# Side-chain swaps in a minibinder against maltose O-acetyltransferase

Our target was a bacterial maltose O-acetyltransferase.

Target sequence: MSFVRRLAYEGVLYWANRVIAKTPSHALRLAFYRTILGIKIGKGAYILMDAWFDTKGGIEIGAHSVINQKCRLDGRGGITMGSNVSLSAEVTILTADHDIQSPSFAGREKPVVIGDRVFVGTRAMILPGVTLGEGAVVAAGALVTKDVAPYTIVAGVPAKPIGERSRDLTYTLDYGRLLW

Starting binder: SEELDKMTTEQKKAKARRLIREGMETMDNGEEISAEAFTETMIVGARAQTESFDADLMLQVMAFLKKVLAQ

Predicted structure:
Amino acid sequence: MSFVRRLAYEGVLYWANRVIAKTPSHALRLAFYRTILGIKIGKGAYILMDAWFDTKGGIEIGAHSVINQKCRLDGRGGITMGSNVSLSAEVTILTADHDIQSPSFAGREKPVVIGDRVFVGTRAMILPGVTLGEGAVVAAGALVTKDVAPYTIVAGVPAKPIGERSRDLTYTLDYGRLLW
Amino acid sequence: SEELDKMTTEQKKAKARRLIREGMETMDNGEEISAEAFTETMIVGARAQTESFDADLMLQVMAFLKKVLAQ
Repeated sequence: MSFVRRLAYEGVLYWANRVIAKTPSHALRLAFYRTILGIKIGKGAYILMDAWFDTKGGIEIGAHSVINQKCRLDGRGGITMGSNVSLSAEVTILTADHDIQSPSFAGREKPVVIGDRVFVGTRAMILPGVTLGEGAVVAAGALVTKDVAPYTIVAGVPAKPIGERSRDLTYTLDYGRLLW
Repeated sequence: SEELDKMTTEQKKAKARRLIREGMETMDNGEEISAEAFTETMIVGARAQTESFDADLMLQVMAFLKKVLAQ
């Protein structure tokens, strides 16, 4: 890869995270994310202001899903998100870390998969390789280190099951914004 | 840079548009844009847009980036 192409990838991330994220036009933000960052964004989905992306591409967001303000989405290991997912403000999804037992401090990447109608509370953190089953709920501030079964509510650091959610969920999210 | 600190927002926008036009012409002629031209375009464009959002300039930046990425 030429030096200019490498510089272009870094420049795109700089623009996405420092300029586009603060642009008061939701339509232009999504256009940039789709066409320049290469993020797959379903019909009716929204990405509100101050989002932070760790790489170009690697993210799919299903229809009507909402990414609230200040979320960090690390697509290096892949993020696949279903429909009608709600990420509350300041949620962090990580898909890369390092093997702390590796003599070379080897990097590793593991995908995060989020099922339909999952709700993730404010400032929760999802670690690499986690699957959140359909309808799961992650309480605010939780640190999710392991898979969450469908319709299961988890909370705490590290997150543990604390209950179950109703399976009778028929909603479609509509969080449309013109500026945010 | 010190030069940018002395420019008005509208001067920055005009410079960004000129840099984009020049870069697009270079690439239309089959030449690779230089690292210096790309970097200056990104810095000037970012400063201008951060100071005052301009939807038309944003679309021009996007077209520019699409062309750079396609090379």

All structures and binding effects here were computational predictions, with no experimental measurements behind them.

## F38L/Q49L/L65F

We began with the binder's Phe38, which lay against target Leu7, Ala8 and Gly11; Gln49, against Trp15; and Leu65, against Val12, Phe32 and Ile36. Carrying these swaps, the mutant formed a stronger predicted interaction and became the template, our best design so far. Leu38 gave up Gly11, Leu49 kept Trp15, and Phe65 added Trp15. Better nonpolar coverage of that tryptophan may have helped, though no swap was tested alone.

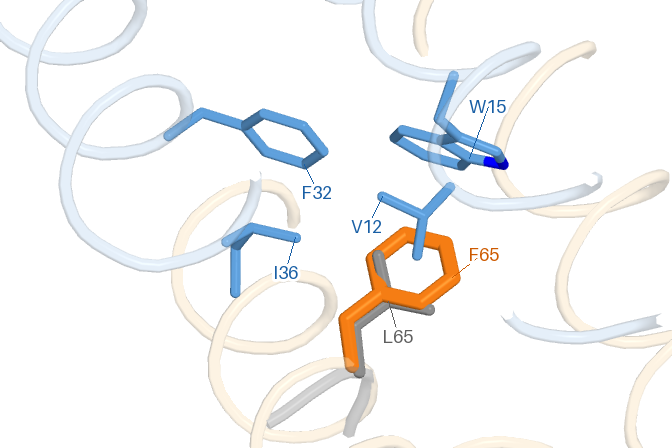
L65F beside target Val12, Trp15, Phe32 and Ile36, with the old side chain gray, the new one orange and target residues blue. These views use one predicted model apiece and draw its polar contacts as dashes; the discussion ignores those that don't recur across predictions.

## A35L/L49M/L69Y

In the template, Ala35 touched target Phe3, Leu49 touched Trp15, and Leu69 touched Val12. Bearing these swaps, the binder was predicted to bind far less strongly. Leu35 added Leu7, and Tyr69 spread out and hydrogen-bonded to Tyr9's backbone, but Met49 traded Trp15 for Val19. Leaving the tryptophan perhaps outweighed the gains.

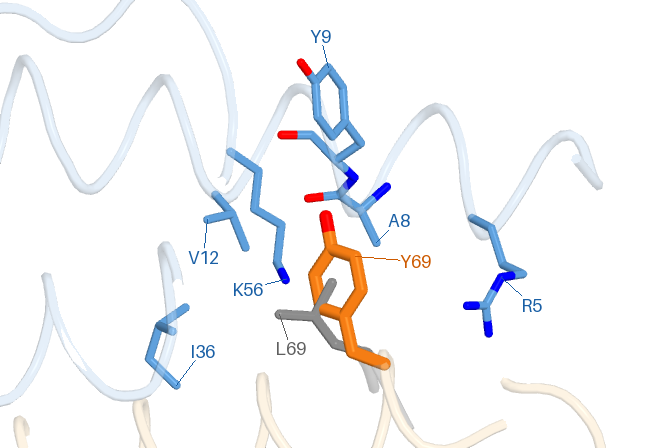
L69Y with target Ala8, Tyr9, Val12 and Lys56.

## F53Y/V61I/L69A

The binder's loop residue Phe53 covered target Thr23, Pro24, Ser25 and Leu28, while Val61 met Trp15 and Leu69 met Val12. Here the swaps sharply lowered predicted binding. Tyr53 lost Ser25, Ile61 kept Trp15, and Ala69 only grazed Lys56. Alanine was probably too short to cover Val12.

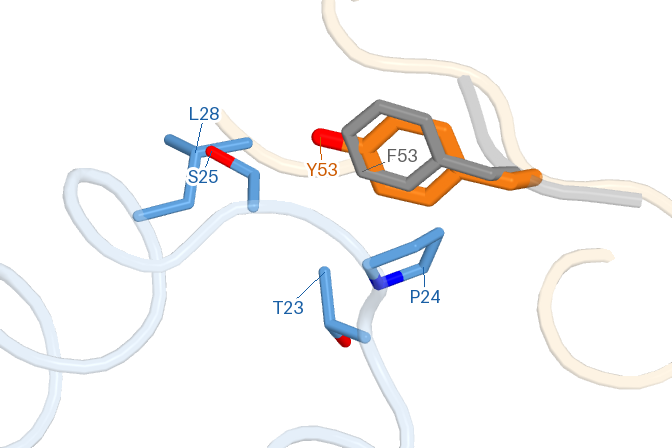
F53Y with target Thr23, Pro24, Ser25 and Leu28.

## L38F/M42I/V61I

Along binder helix 3, Leu38 contacted target Leu7 and Ala8, and Met42 contacted Leu7 and Gly11, its backbone hydrogen-bonding to Trp15. Val61, in helix 4, also met Trp15. With these swaps installed, the model gave us an inferior binder. Phe38 regained Gly11 and Ile61 kept Trp15, while Ile42 retained the hydrogen bond but left Leu7 and Gly11 for Trp15. Methionine's unbranched chain may have fitted better.

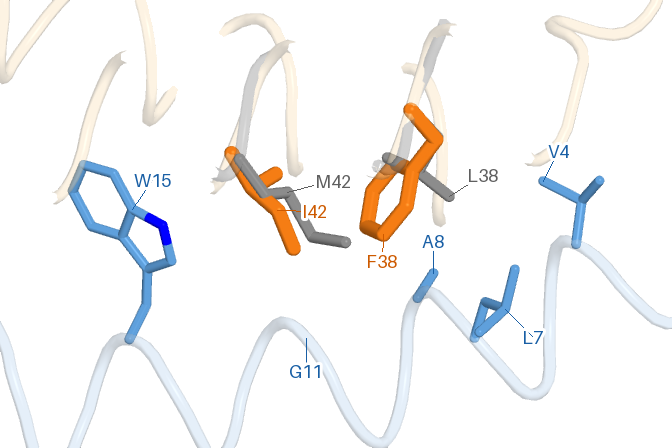
L38F/M42I with target Leu7, Ala8, Gly11 and Trp15.

## E32S/I33V/L59I

In a binder loop, Glu32 rested on target Val4 and Ile33 brushed it; farther along, Leu59 met Leu28. On a quick look at the prediction, these swaps seemed to hurt binding. Ser32 made no lasting contact, Val33 stayed marginal, and Ile59 hardly reached Leu28. Serine's shorter reach could have contributed.

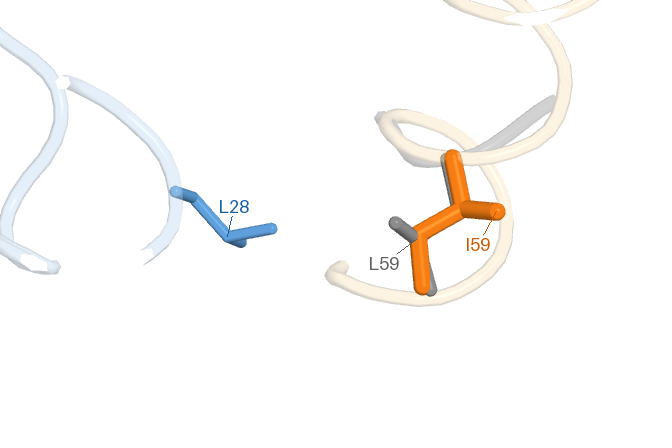
L59I with target Leu28.

## M42F/G45P/F53W

Next came the binder's Met42, on target Leu7 and Gly11; Gly45, skimming Trp15; and Phe53, on the stretch from Thr23 to Leu28. This mutant's computed interaction was far weaker than the template's. Phe42 settled on Ala8, Gly11 and Trp15, and Pro45 met Trp15, but Trp53 lost Pro24 and Ser25. Proline lacks a backbone amide hydrogen and may have strained helix 3.

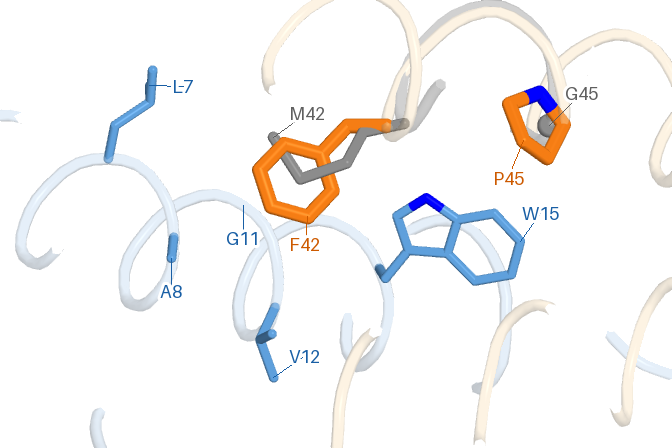
M42F/G45P with target Leu7, Ala8, Gly11 and Trp15.

## L49F/L59A/K66R

The binder's Leu49 touched target Trp15, Leu59 touched Leu28, and Lys66 touched Thr35 and Ile36. Bearing these swaps, the mutant bound more strongly in the model and became the new template. Phe49 spanned Trp15, Val19, Thr23 and Leu28. Ala59 withdrew, Arg66 kept only Ile36, and binder Met62 picked up Thr35 and Ile36. The broad ring plausibly drove the gain by covering Leu28 while holding Trp15, though its effect was not isolated.

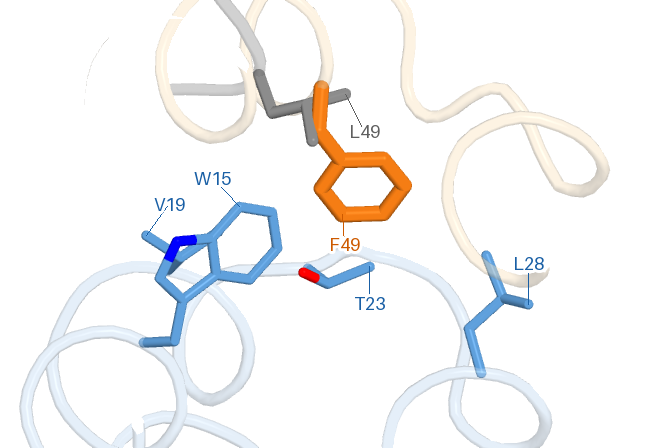
L49F with target Trp15, Val19, Thr23 and Leu28.

## M42Q/T50Y/F53S

In this template, Met42 lay over target Gly11, Thr50 grazed Val19, and Phe53 covered Thr23 and Pro24. Here the swaps greatly reduced predicted binding. Gln42 kept only the backbone bond to Trp15, Tyr50 skimmed Arg18, and Ser53 scarcely reached Pro24 and Leu28. The polar replacements at 42 and 53 likely left nonpolar surface uncovered.

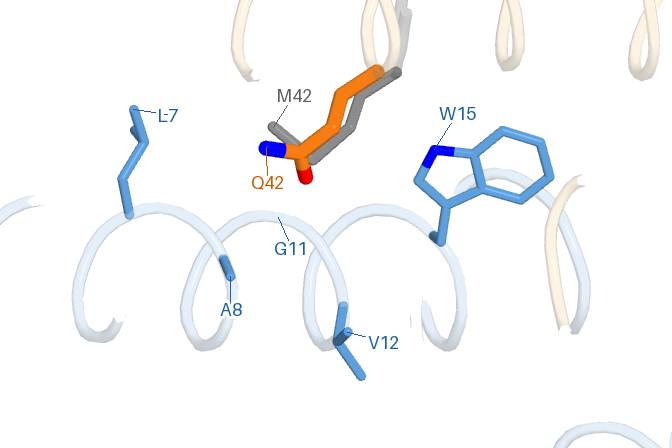
M42Q with target Gly11 and Trp15.

## I33F/A46T/L69Y

The binder's Ile33 brushed target Val4, Ala46 sat against Trp15, and Leu69 contacted Ala8, Tyr9, Val12 and Lys56. With these swaps installed, we had a much poorer binder by prediction. Phe33 remained marginal and Tyr69 lost Ala8. Thr46 hydrogen-bonded to Trp15, but the bonds from binder Met42 to Trp15 and Glu32 to Ser2 disappeared. Threonine may simply have displaced an existing partner of the tryptophan.

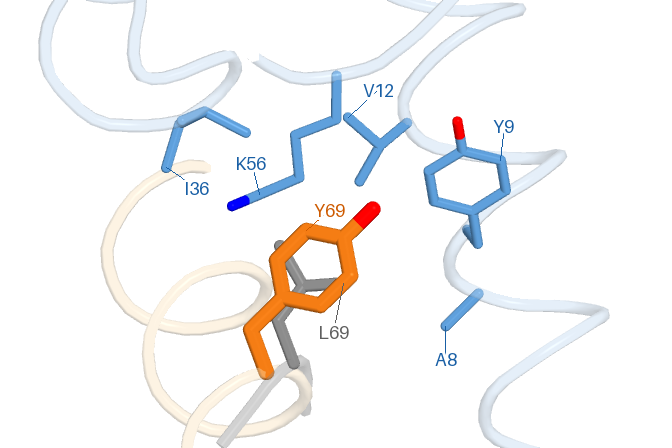
L69Y with target Ala8, Tyr9, Val12 and Lys56.

## E32F/F65Y/L69W

The binder's Glu32 touched target Val4 and hydrogen-bonded to Ser2. Phe65 nestled among Val12, Trp15, Phe32 and Ile36, with Leu69 nearby on Ala8, Tyr9, Val12 and Lys56. In the prediction, these swaps seemed to hurt binding badly. The new Phe32 of the binder disengaged. Tyr65 hydrogen-bonded to Trp15 but lost the target's Phe32, and Trp69 left Ala8 and Val12 while bonding through its backbone to Arg5. Apparently, new hydrogen bonds did not repay lost packing.

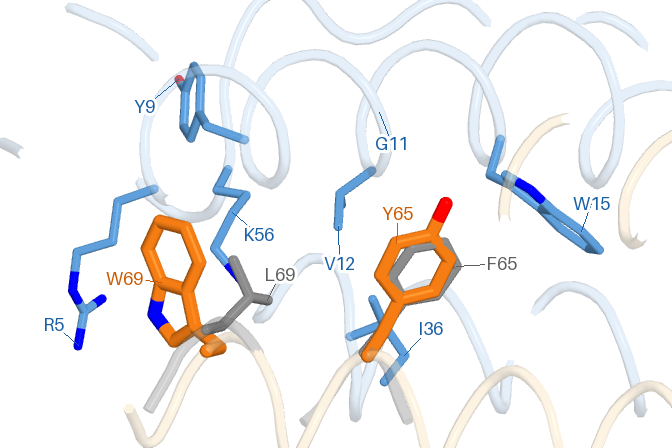
F65Y/L69W with target Arg5, Tyr9, Val12, Trp15 and Ile36.

## A35E/V68P/Q71K

The binder's Ala35 met target Phe3, Val68 met Ala8, and the terminal Gln71 made a backbone hydrogen bond to Arg5. Carrying these swaps, it formed a much weaker modelled interaction than the template. Glu35 stayed on Phe3, but Pro68 and Lys71 held no stable contacts, and Leu69 lost Val12. Proline may have disturbed the end of helix 4, and a charge probably suited Phe3 poorly.

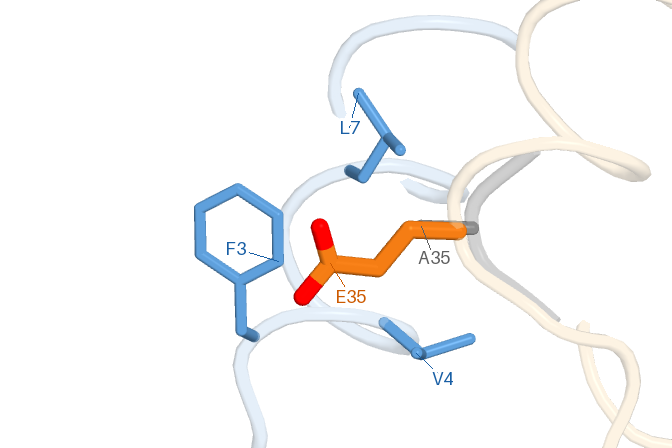
A35E with target Phe3, Val4 and Leu7.

## E32T/A46L/M58K

The template's Glu32 engaged target Ser2 and Val4, Ala46 touched Trp15, and Met58 touched Ile20. Bearing these swaps, the binder was expected to bind far less strongly. It could not be placed reliably on the target, so contacts offered no explanation. Crowding at Trp15 or a charge beside Ile20 remained guesses.

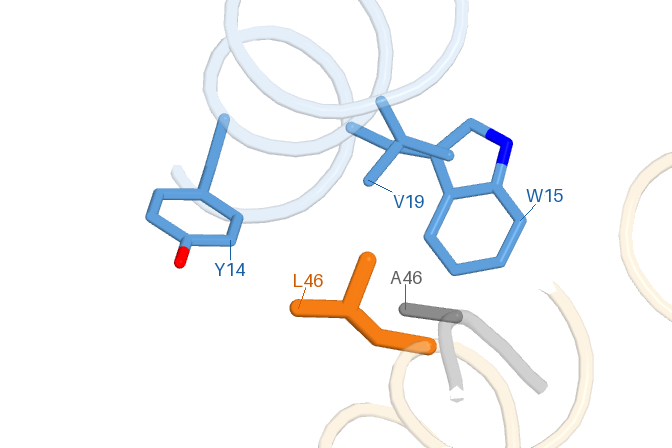
A46L with target Tyr14, Trp15 and Val19.

## F49M/M62I/F65L

The binder's Phe49 and Phe65 both contacted target Trp15, while Met62 spanned Ala31, Phe32, Thr35 and Ile36. Here the swaps cut computed binding steeply. Met49 kept only Val19, Ile62 lost Ala31 and Thr35, and Leu65 lost Trp15 and Ile36. All remained hydrophobic, suggesting that shape and reach mattered as well.

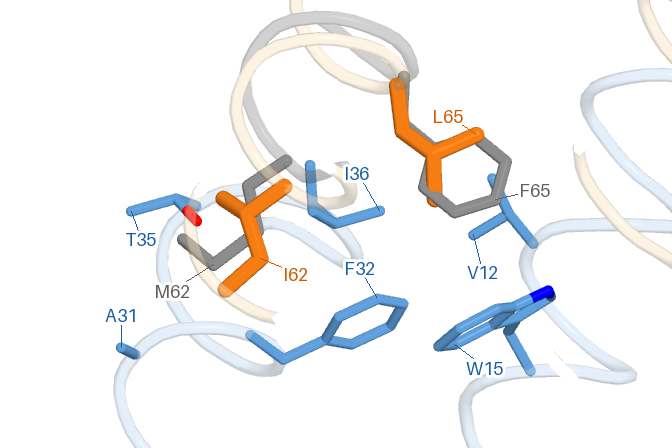
F65L/M62I with target Val12, Trp15, Ala31, Phe32, Thr35 and Ile36.

## A46E/F49L/L69F

We returned to the binder's Ala46, on target Trp15; Phe49, bridging Trp15 to Leu28; and Leu69, around Tyr9 and Val12. With these swaps installed, the binder was predicted to be far inferior. Glu46 hydrogen-bonded to Tyr14 and added Val19, Phe69 kept leucine's partners, and Leu49 retreated to Trp15 alone. Losing the bridge and putting a charge against nonpolar surface were both plausible costs.

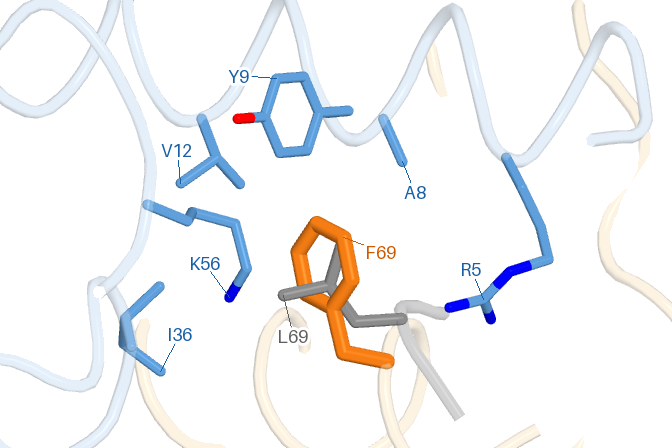
L69F with target Ala8, Tyr9, Val12 and Lys56.

## E32L/A46H/F49Y

The template's Glu32 held target Ser2 and Val4, Ala46 met Trp15, and Phe49 covered Trp15, Val19, Thr23 and Leu28. These swaps seemed to hurt predicted binding. Leu32 drifted out of contact, His46 added Tyr14 and Val19, and Tyr49 hydrogen-bonded to Thr23 but lost Leu28. The added polar groups perhaps failed to offset those losses.

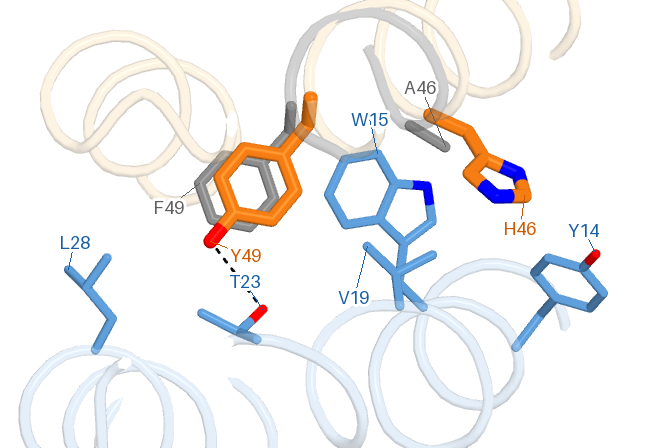
F49Y/A46H with target Tyr14, Trp15, Val19, Thr23 and Leu28.

## What this target wants from a binder

The best design was the L49F/L59A/K66R mutant, which differed from the start by F38L/Q49F/L59A/L65F/K66R. Its interface was confidently modelled, and its predicted binding was far better than the starting binder's.

Final binder: SEELDKMTTEQKKAKARRLIREGMETMDNGEEISAEALTETMIVGARAFTESFDADLMAQVMAFFRKVLAQ

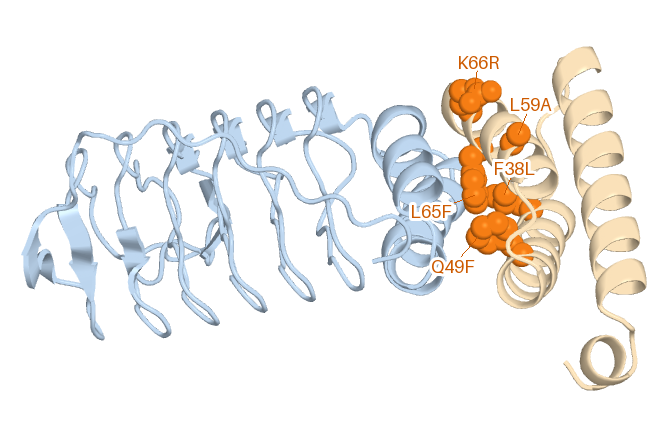
The final complex, with the target pale blue, the binder pale orange and side chains that differ from the start as orange spheres.

The predictions favored a mostly nonpolar binder face built around target Trp15. They favored phenylalanine at binder position 49, bridging toward Leu28, and at 65, reaching Val12, Phe32 and Ile36. Flexible methionines suited 42, over Gly11, and 62, along Ala31 to Ile36. Leucine suited 38 and 69, both near Ala8, with small alanine at 46 against Trp15 and phenylalanine at 53 against Thr23 and Pro24. At the edge, Glu32 and the Gln71 backbone supplied hydrogen bonds to target Ser2 and Arg5.

The predictions disfavored mutants with helix prolines, charges against nonpolar patches, alanine or aromatic rings at 69, or hydrogen bonds gained at the expense of packing. Because swaps always came in groups, each of these preferences remained an inference.